Mutating a minibinder against a Clostridium peptidylprolyl isomerase

The target is a peptidylprolyl isomerase from an unclassified Clostridium, or possibly one domain of it: MSYFEKANNLYNDKEYKKAIDIYKKAIAIKENETASLYNTAVCFIKLQDYDNAIPLLKEALKSKADSRYFFNLGYCHAMLKNTKKALIYFNTAWALDNNDYECEKAINLIIKNLK

The starting binder is: MNINKLIKRKREKLENDPDVDLKELKEFVEELIEDLEEYIEEIEKELKDLHYDDEESKKEEEKVRKVLKKNKKQAKEEKKDLKELLKKIKKKMS

Co-folded model of the target and the binder:
């Protein structure tokens, strides 16, 4: 069983700290590197550690401009009260996948609070 | 910044509400212009820092660059519309 598969099992069992340790091993040997970076970031988000999730999402973006990665960047910045960065990333995610209802809702909530 | 509906609502309030608090509306529009300026500056920072190292990633970089430029253009138009609204508010206050 690969490191990536082991870490996915730990993630599915909600053992996020253990999953992070194993995803990092997958990254070190470039095993499913982009997916491992993304899944590590999601683990940090589940642990409410937004500061550690952000650089991993940015690294994953270097390989693929994925709307999910931008959405999670927006979410992390929103939780850190960085509203302008959150809007940039949510608007970018929505432009890349304008069927993403969750992204549209996040944008609208922020704009509504500007009133 | 995706605020065209908000701009329209405030413009309609200026034009149609005889009881509108012009000072309050002016201050809100001024703050919103500042928010837009900060938003545009953050997009410019993201564009400056946008660099994918390898050749196979350049297609993805271009997709992101195009989106950021489009969103910046939209924000600049929203800022122009707010500045026009601000002029109308100030004229009505004088």
């Amino acid at each position: 069983m690969s490191y990536f598969e082991k870490a996915n099992n730990l993630y599915n069992d909600k053992e996020y700290k253990k999953a992070i340790d194993i995803y990092k091993k997958a990254i070190a040997i470039k095993e499913n590197e982009t997916a491992s970076l993304y899944n590590t970031a999601v683990c940090f988000i589940k642990l409410q550690d937004y500061d550690n999730a952000i650089p991993l999402l940015k690294e994953a973006l270097k390989s693929k401009a994925d709307s999910r990665y931008f959405f999670n960047l927006g979410y992390c910045h929103a939780m850190l009260k960085n509203t302008k960065k959150a809007l940039i990333y949510f608007n970018t995610a929505w432009a890349l996948d304008n069927n993403d209802y969750e992204c549209e809702k996040a944008i609208n909530l922020i704009i509504k609070n500007l009133k | 910044m995706n605020i065209n509906k908000l701009i329209k609502r405030k413009r309609e309030k200026l034009e149609n509400d005889p009881d509108v608090d012009l000072k309050e509306l002016k201050e809100f529009v001024e703050e919103l212009i500042e928010d837009l300026e900060e938003y545009i500056e953050e997009i410019e920072k993201e564009l400056k820092d946008l660099h994918y190292d390898d050749e196979e990633s350049k297609k993805e970089e271009e997709k992101v660059r195009k989106v950021l430029k489009k969103n910046k253009k939209q924000a600049k138009e929203e800022k122009k519309d707010l500045k026009e609204l601000l002029k109308k508010i100030k004229k009505k206050m004088s």

Nothing here was measured in a lab: every structure and every outcome is a computed prediction.

Does E38L help or harm predicted binding? Neither, really. Glu38, in the binder's second helix, forms a salt bridge with the target's Lys84, which leucine only grazes. That bridge seems dispensable, perhaps because the binder's Asp35 pairs with the same lysine. The starting binder remains the best design so far.

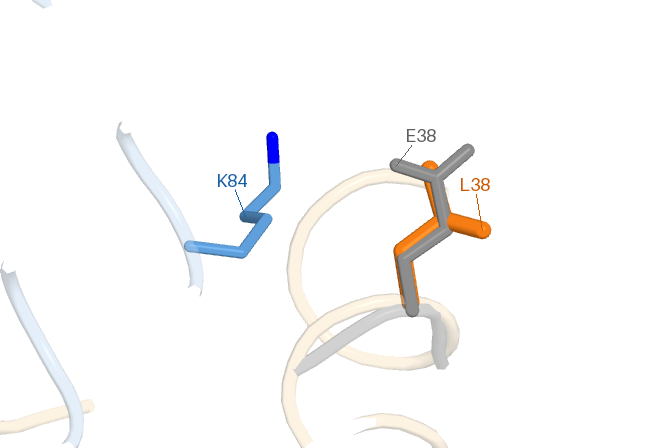
E38L beside the target's Lys84, with the old side chain gray, the new one orange and target residues blue. The close-ups each come from a single predicted structure, whose polar contacts are dashed; the text counts only contacts that most of the models share.

Is M1K/V64M predicted to bind more tightly or more loosely than the best design so far? Far more loosely, so it is dropped. At the binder's N-terminus, Met1 rests on the target's Leu87, while lysine finds no stable partner. In the third helix, Met64 keeps valine's contact with the target's Phe70 and adds Ala65 and Leu96, but the binder shifts and loses its Asp35 salt bridge. Either mutation could be responsible.

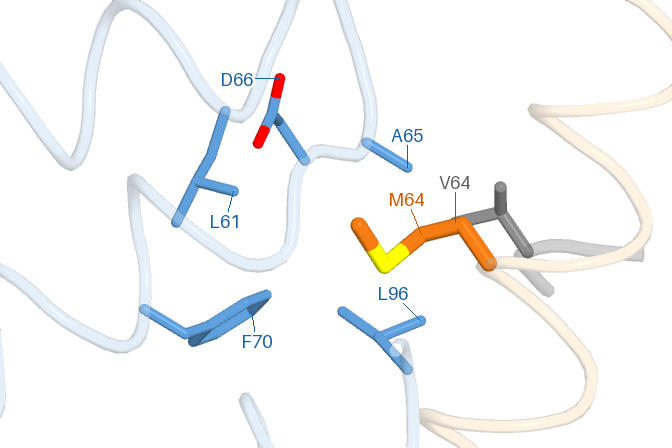
V64M, overlaid, near the target's Ala65, Phe70 and Leu96.

Does E46Q/S57D strengthen the binder's modelled hold? No, it weakens it, and the pair is set aside. Glu46, in the second helix, hydrogen-bonds to the target's Tyr89, whereas glutamine lies against Ile88 instead. Ser57, in the third helix, donates a hydrogen bond to the backbone of the target's Lys62, which aspartate's carboxylate cannot do. Both losses may matter.

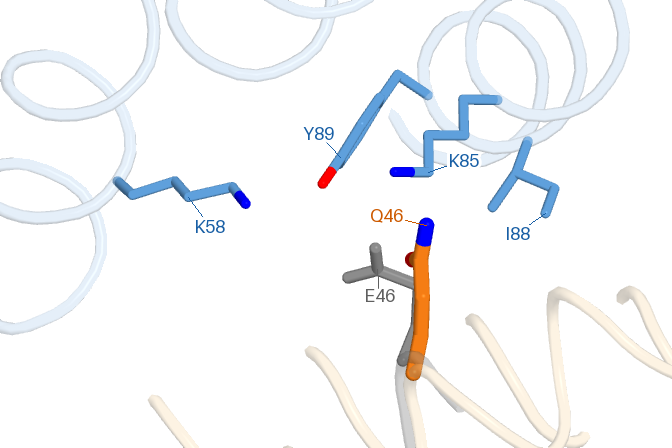
E46Q near the target's Lys85, Ile88 and Tyr89.

Does Y52F/V67K bring about stronger predicted binding? No, it about matches the best design so far, which stands. Phe52, in a binder loop, keeps the target's Leu61 and trades Lys62 for Lys64, Ala65 and Phe70. Lys67, in the third helix, keeps the target's Ala95 and trades Thr92 for Asn91. The binder's Tyr39 loses its hydrogen bond to Asn91, so gains and losses may cancel.

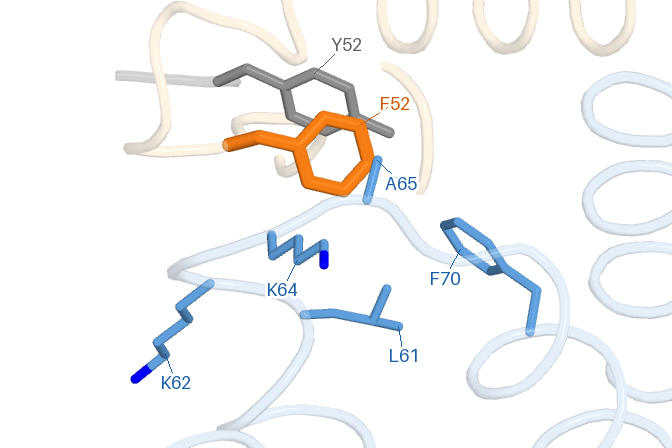
Y52F, overlaid, near the target's Leu61, Lys62 and Phe70.

Is F28L/K63Y expected to help or harm binding? It harms it greatly and is discarded. Phe28, in the second helix, lies against the target's Leu114 and Lys115, while Lys63, in the third, only brushes Ala65 and Leu96. Leucine may cover too little surface, or tyrosine may crowd its site, but the model places this variant too uncertainly to tell.

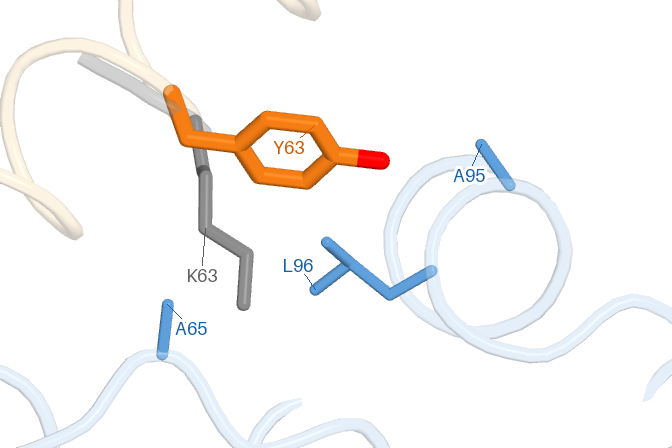
K63Y, overlaid, near the target's Ala65, Ala95 and Leu96.

With E46K, is the modelled grip tighter or looser? Far looser, with no reliable placement of the binder, so Glu46 stays. Lysine cannot accept a hydrogen bond from the target's Tyr89, and it brings positive charge near the target's Lys58 and Lys85. Both effects plausibly contribute.

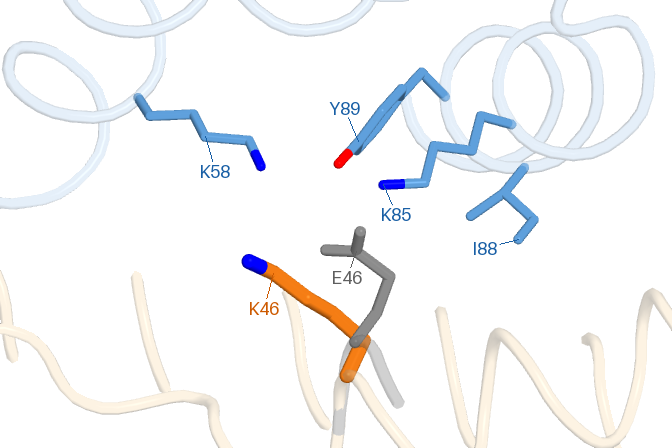
E46K, overlaid, near the target's Lys58, Lys85 and Tyr89.

Does L32H strengthen predicted binding? No, it weakens it sharply and is rejected. Leu32, in the second helix, scarcely reaches the target's Leu114, so losing that contact explains little. Yet the binder moves, and its distant Ser57 and Glu60 lose their hydrogen bonds to the target's backbone. A polar ring may disturb the binder's own packing.

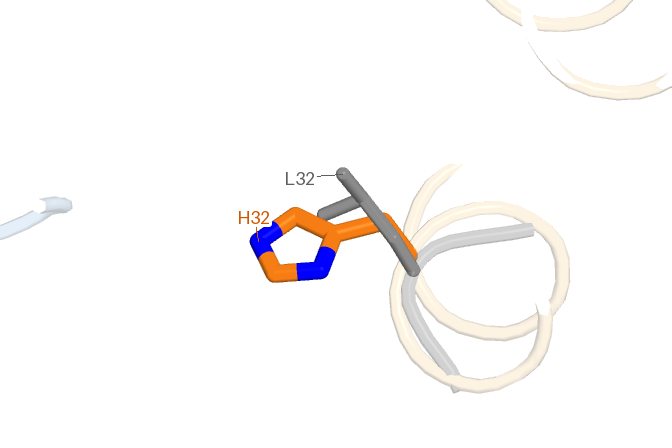
L32H, overlaid, with no target residue close enough to draw.

Should M1R yield stronger binding in the model? No, much weaker, so Met1 stays. Arginine leaves the target's Leu87 and merely skims Asn91. The binder shifts, gaining hydrogen bonds to the target's backbone at Ile111 and Lys115 but losing both salt bridges to Lys84. Together with the earlier lysine, this suggests that positive charge suits this nonpolar spot poorly.

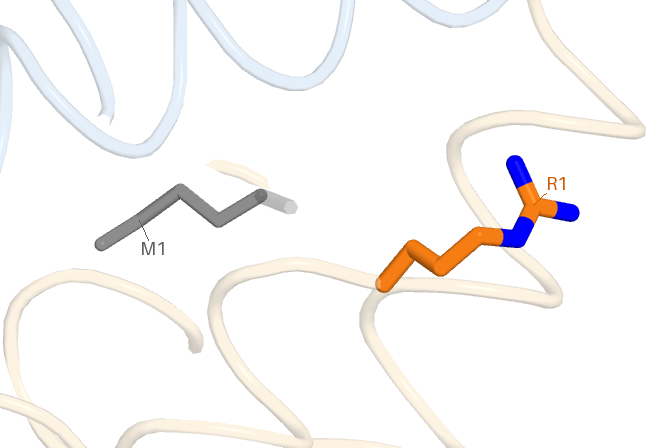
M1R, overlaid, with no target residue close enough to draw.

Does E42W/V67N help or harm computed binding? It does considerable harm and is dropped. Glu42, in the second helix, sits on the target's Ile88, but in the shifted complex tryptophan occupies Phe70, Thr92 and Leu96. Asn67 leaves the target's Thr92 and Ala95 for Asn98. The large ring may be competing for the third helix's site, though neither mutation is tested alone.

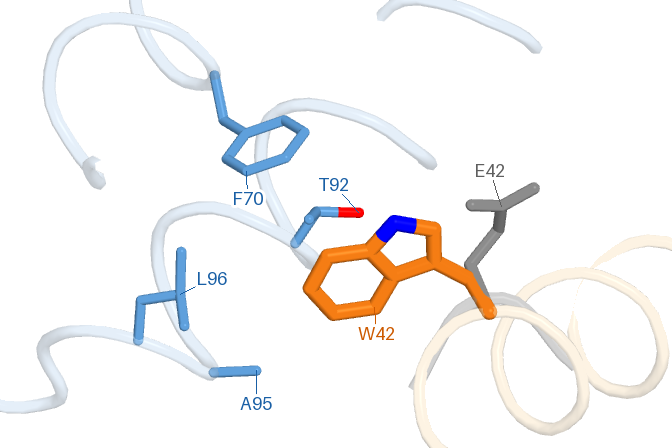
E42W, overlaid, near the target's Phe70, Thr92 and Leu96.

Is E60K predicted to bind more tightly or more loosely? More loosely, so it is not kept. Glu60, in the third helix, lies along the target's Lys64 and hydrogen-bonds to the backbone of Ala65. Lysine only leans on Ala65, and the binder's Ser57 loses its hydrogen bond too. This target loop probably prefers an acceptor to another positive charge.

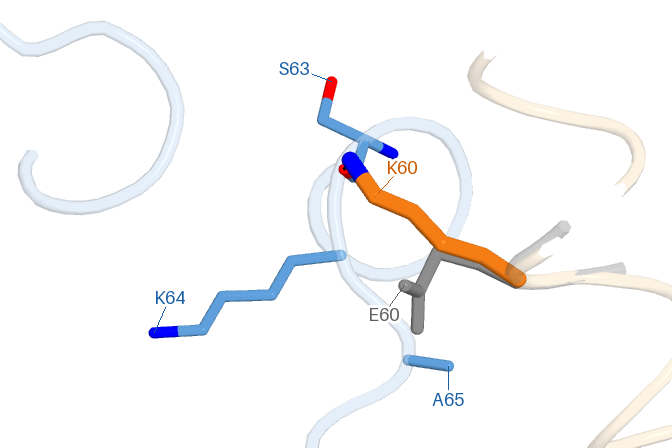
E60K near the target's Ser63, Lys64 and Ala65.

Does D35L/E60K strengthen the modelled hold? No, it weakens it, and neither mutation is kept. Leu35, in the second helix, exchanges the salt bridge with the target's Lys84 for nonpolar contact with Leu87 and Leu114. Lys60 again lacks the hydrogen bond to Ala65. Since E60K alone also does worse, leucine offers no rescue but cannot clearly be blamed.

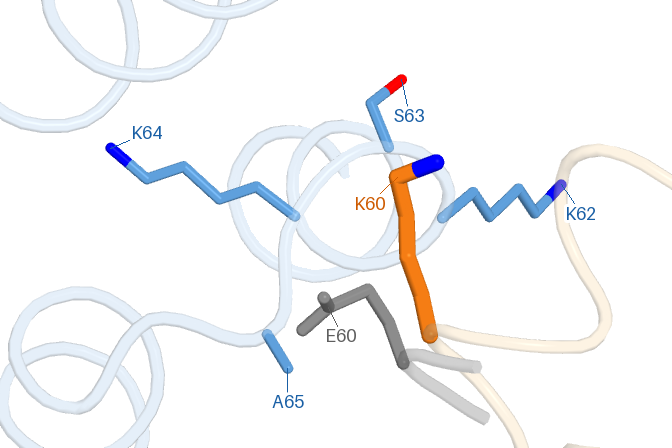
E60K near the target's Lys62, Ser63, Lys64 and Ala65.

Does N2G/N71F produce stronger predicted binding? No, far weaker, and it is discarded. Both asparagines, near the N-terminus and in the third helix, touch the target only lightly. Gly2 makes a backbone hydrogen bond to the target's Asn91, and Phe71 settles against Phe70, Thr92, Ala95 and Leu96. But the binder shifts, pulling its Met1, Ile3 and Asp35 from their partners, which may outweigh the new contacts.

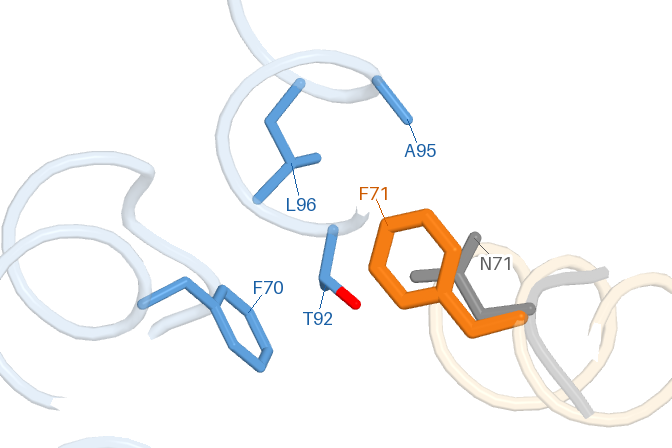
N71F, overlaid, near the target's Phe70, Thr92, Ala95 and Leu96.

Is E42L expected to help or harm binding? It helps, and this becomes the best design so far. Where glutamate lay on the target's Ile88, leucine lies against Lys84. A lysine's stem is hydrocarbon, so a modest nonpolar side chain can probably nestle there without the cost of partly burying a charge.

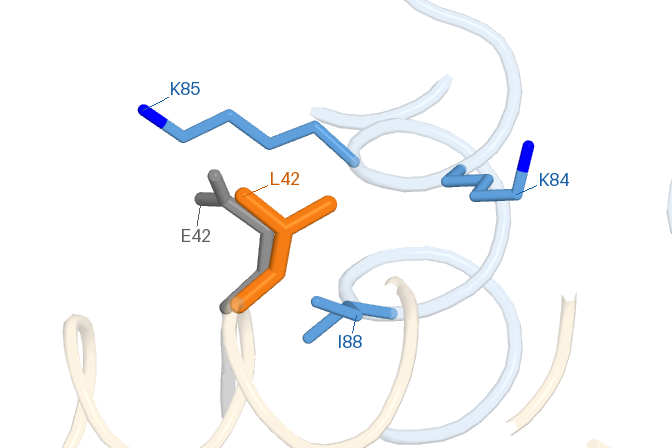
E42L near the target's Lys84, Lys85 and Ile88.

Is D19N/A75T predicted to bind more tightly or more loosely than that design? More tightly, and both mutations carry forward. Neither position 19, in a binder loop, nor position 75, in the third helix, contacts the target consistently before or after. The contacts do not explain this gain.

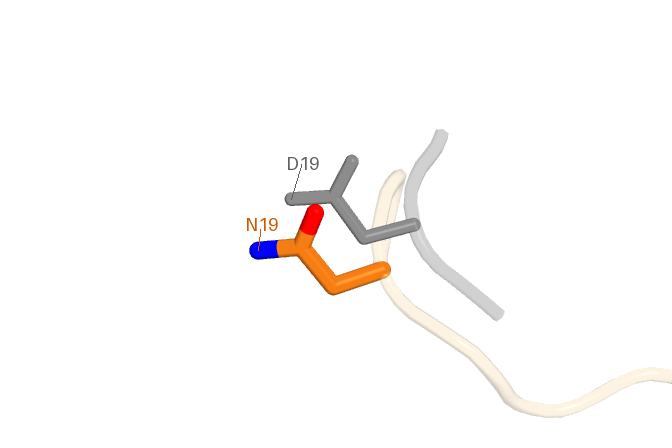
D19N, with no target residue close enough to draw.

Does M1I/L42Y strengthen predicted binding? No, it weakens it greatly and is rejected. The mutations replace Met1, on the target's Leu87, and Leu42, which here touches Lys84 and Ile88. Branched isoleucine may fit worse than flexible methionine, or tyrosine may be too bulky, but no trustworthy arrangement emerges to settle it.

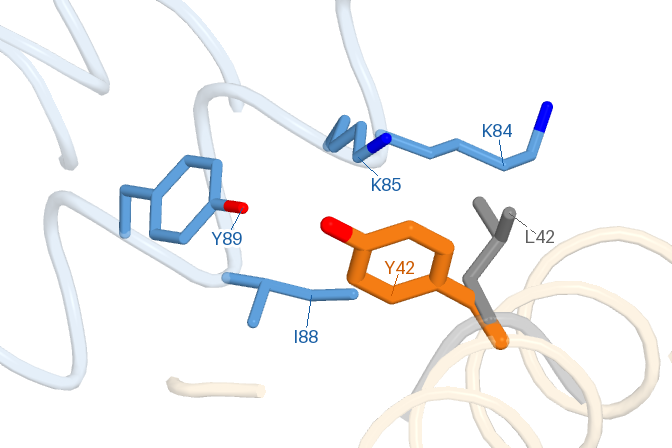
L42Y, overlaid, near the target's Lys84, Lys85 and Ile88.

Does I43L/V67I bring about stronger computed binding? Yes, and it becomes the best design so far. Leu43, in the second helix, keeps isoleucine's contact with the target's Ile88. Ile67, one carbon larger than valine, keeps Thr92 and Ala95 and also reaches Leu96. The binder's Tyr39 gains contact with Lys84, and its Ser57 bonds to the backbone of Ser63. A snugger fit is plausible, though the credit belongs to the pair.

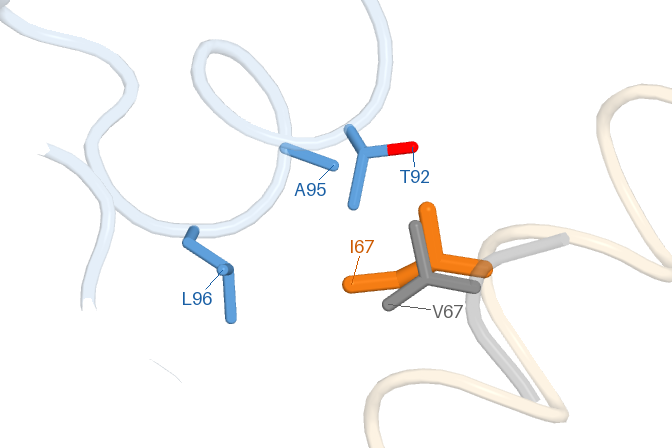
V67I near the target's Thr92, Ala95 and Leu96.

Does F28D/L42W help or harm modelled binding? It harms it badly and is dropped. Asp28 loses phenylalanine's contact with the target's Leu114 and Lys115. Trp42 gives up leucine's place on Lys84 and Lys85 and hardly meets Ile88. A small acid likely suits the first site poorly, and a large ring the second.

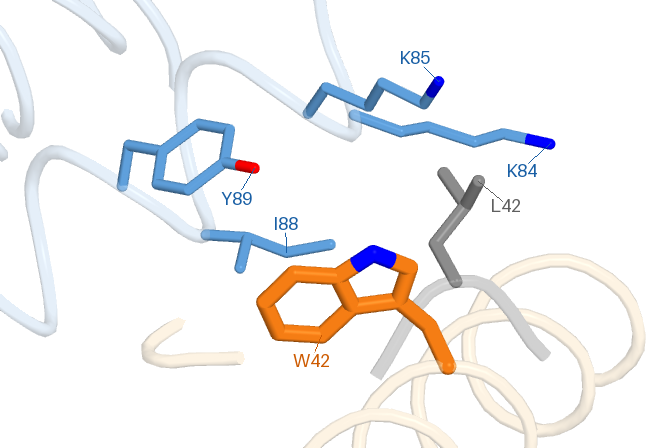
L42W near the target's Lys84, Lys85 and Ile88.

With Y39N/L43I, is predicted binding tighter or looser? Far looser, with no dependable placement, so it is set aside. Tyr39, in the second helix, spans the target's Lys84, Leu87 and Ile88 and hydrogen-bonds to Asn91, a reach that asparagine lacks. Since Ile43 served in earlier designs, losing tyrosine is the likelier cause.

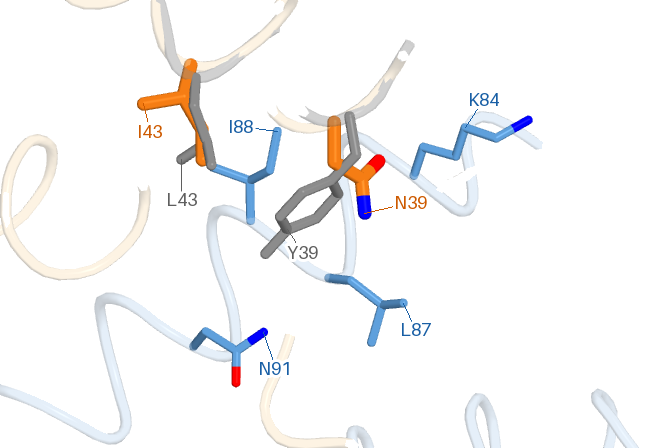
Y39N/L43I near the target's Lys84, Leu87, Ile88 and Asn91.

Does E46Y/L68V strengthen the expected hold? No, it weakens it severely and is not kept. Tyrosine removes the carboxylate that bonds to the target's Tyr89, and valine shortens a third-helix residue that just reaches Ile88 and Thr92. The binder's position is uncertain, but every variant lacking Glu46 does worse, which casts suspicion on E46Y.

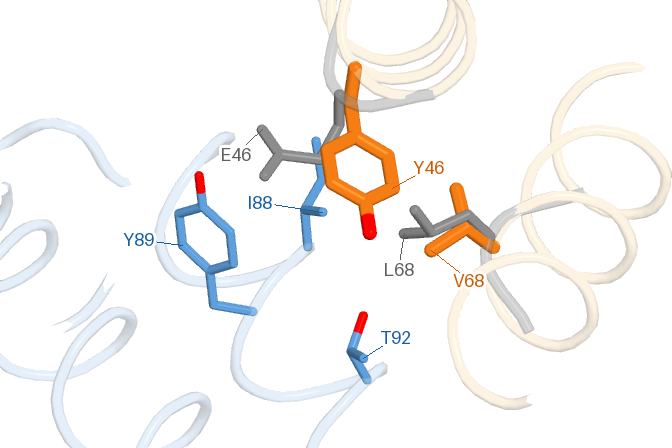
E46Y/L68V, overlaid, near the target's Ile88, Tyr89 and Thr92.

The best design overall carries D19N/E42L/I43L/V67I/A75T. It has a confidently modelled interface and is predicted to bind far better than the starting binder: MNINKLIKRKREKLENDPNVDLKELKEFVEELIEDLEEYIELLEKELKDLHYDDEESKKEEEKVRKILKKNKKQTKEEKKDLKELLKKIKKKMS

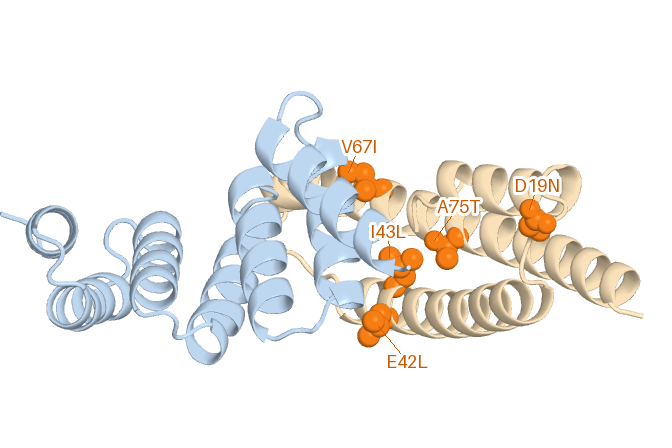
The final complex, with the target pale blue, the binder pale orange and the changed side chains as orange spheres.

The predictions favor moderately sized nonpolar side chains along the target's helices: binder Leu42 against Lys84 and Lys85, Leu43 on Ile88, Val64 on Phe70, and Ile67 across Thr92, Ala95 and Leu96. They also favor keeping the binder's Met1, Ile3 and Phe28 over the patch formed by the target's Leu87, Ile111 and Leu114, with Leu32 nearby. The binder's Tyr39 appears central, offering a ring to Leu87 and Ile88 and a hydroxyl to Asn91.

Among polar contacts, the predictions favor binder Glu46 facing the target's Tyr89, and Ser57 and Glu60 bonding to the backbone from Lys62 to Ala65. Of the two binder acids at the target's Lys84, Glu38 looks replaceable. The predictions disfavor positive charge at binder positions 1, 46 and 60 and histidine at 32. Large rings at 42 and aspartate at 28 also look unwise, though they appear only in paired mutations, and new contacts seem worth little when they displace the whole binder.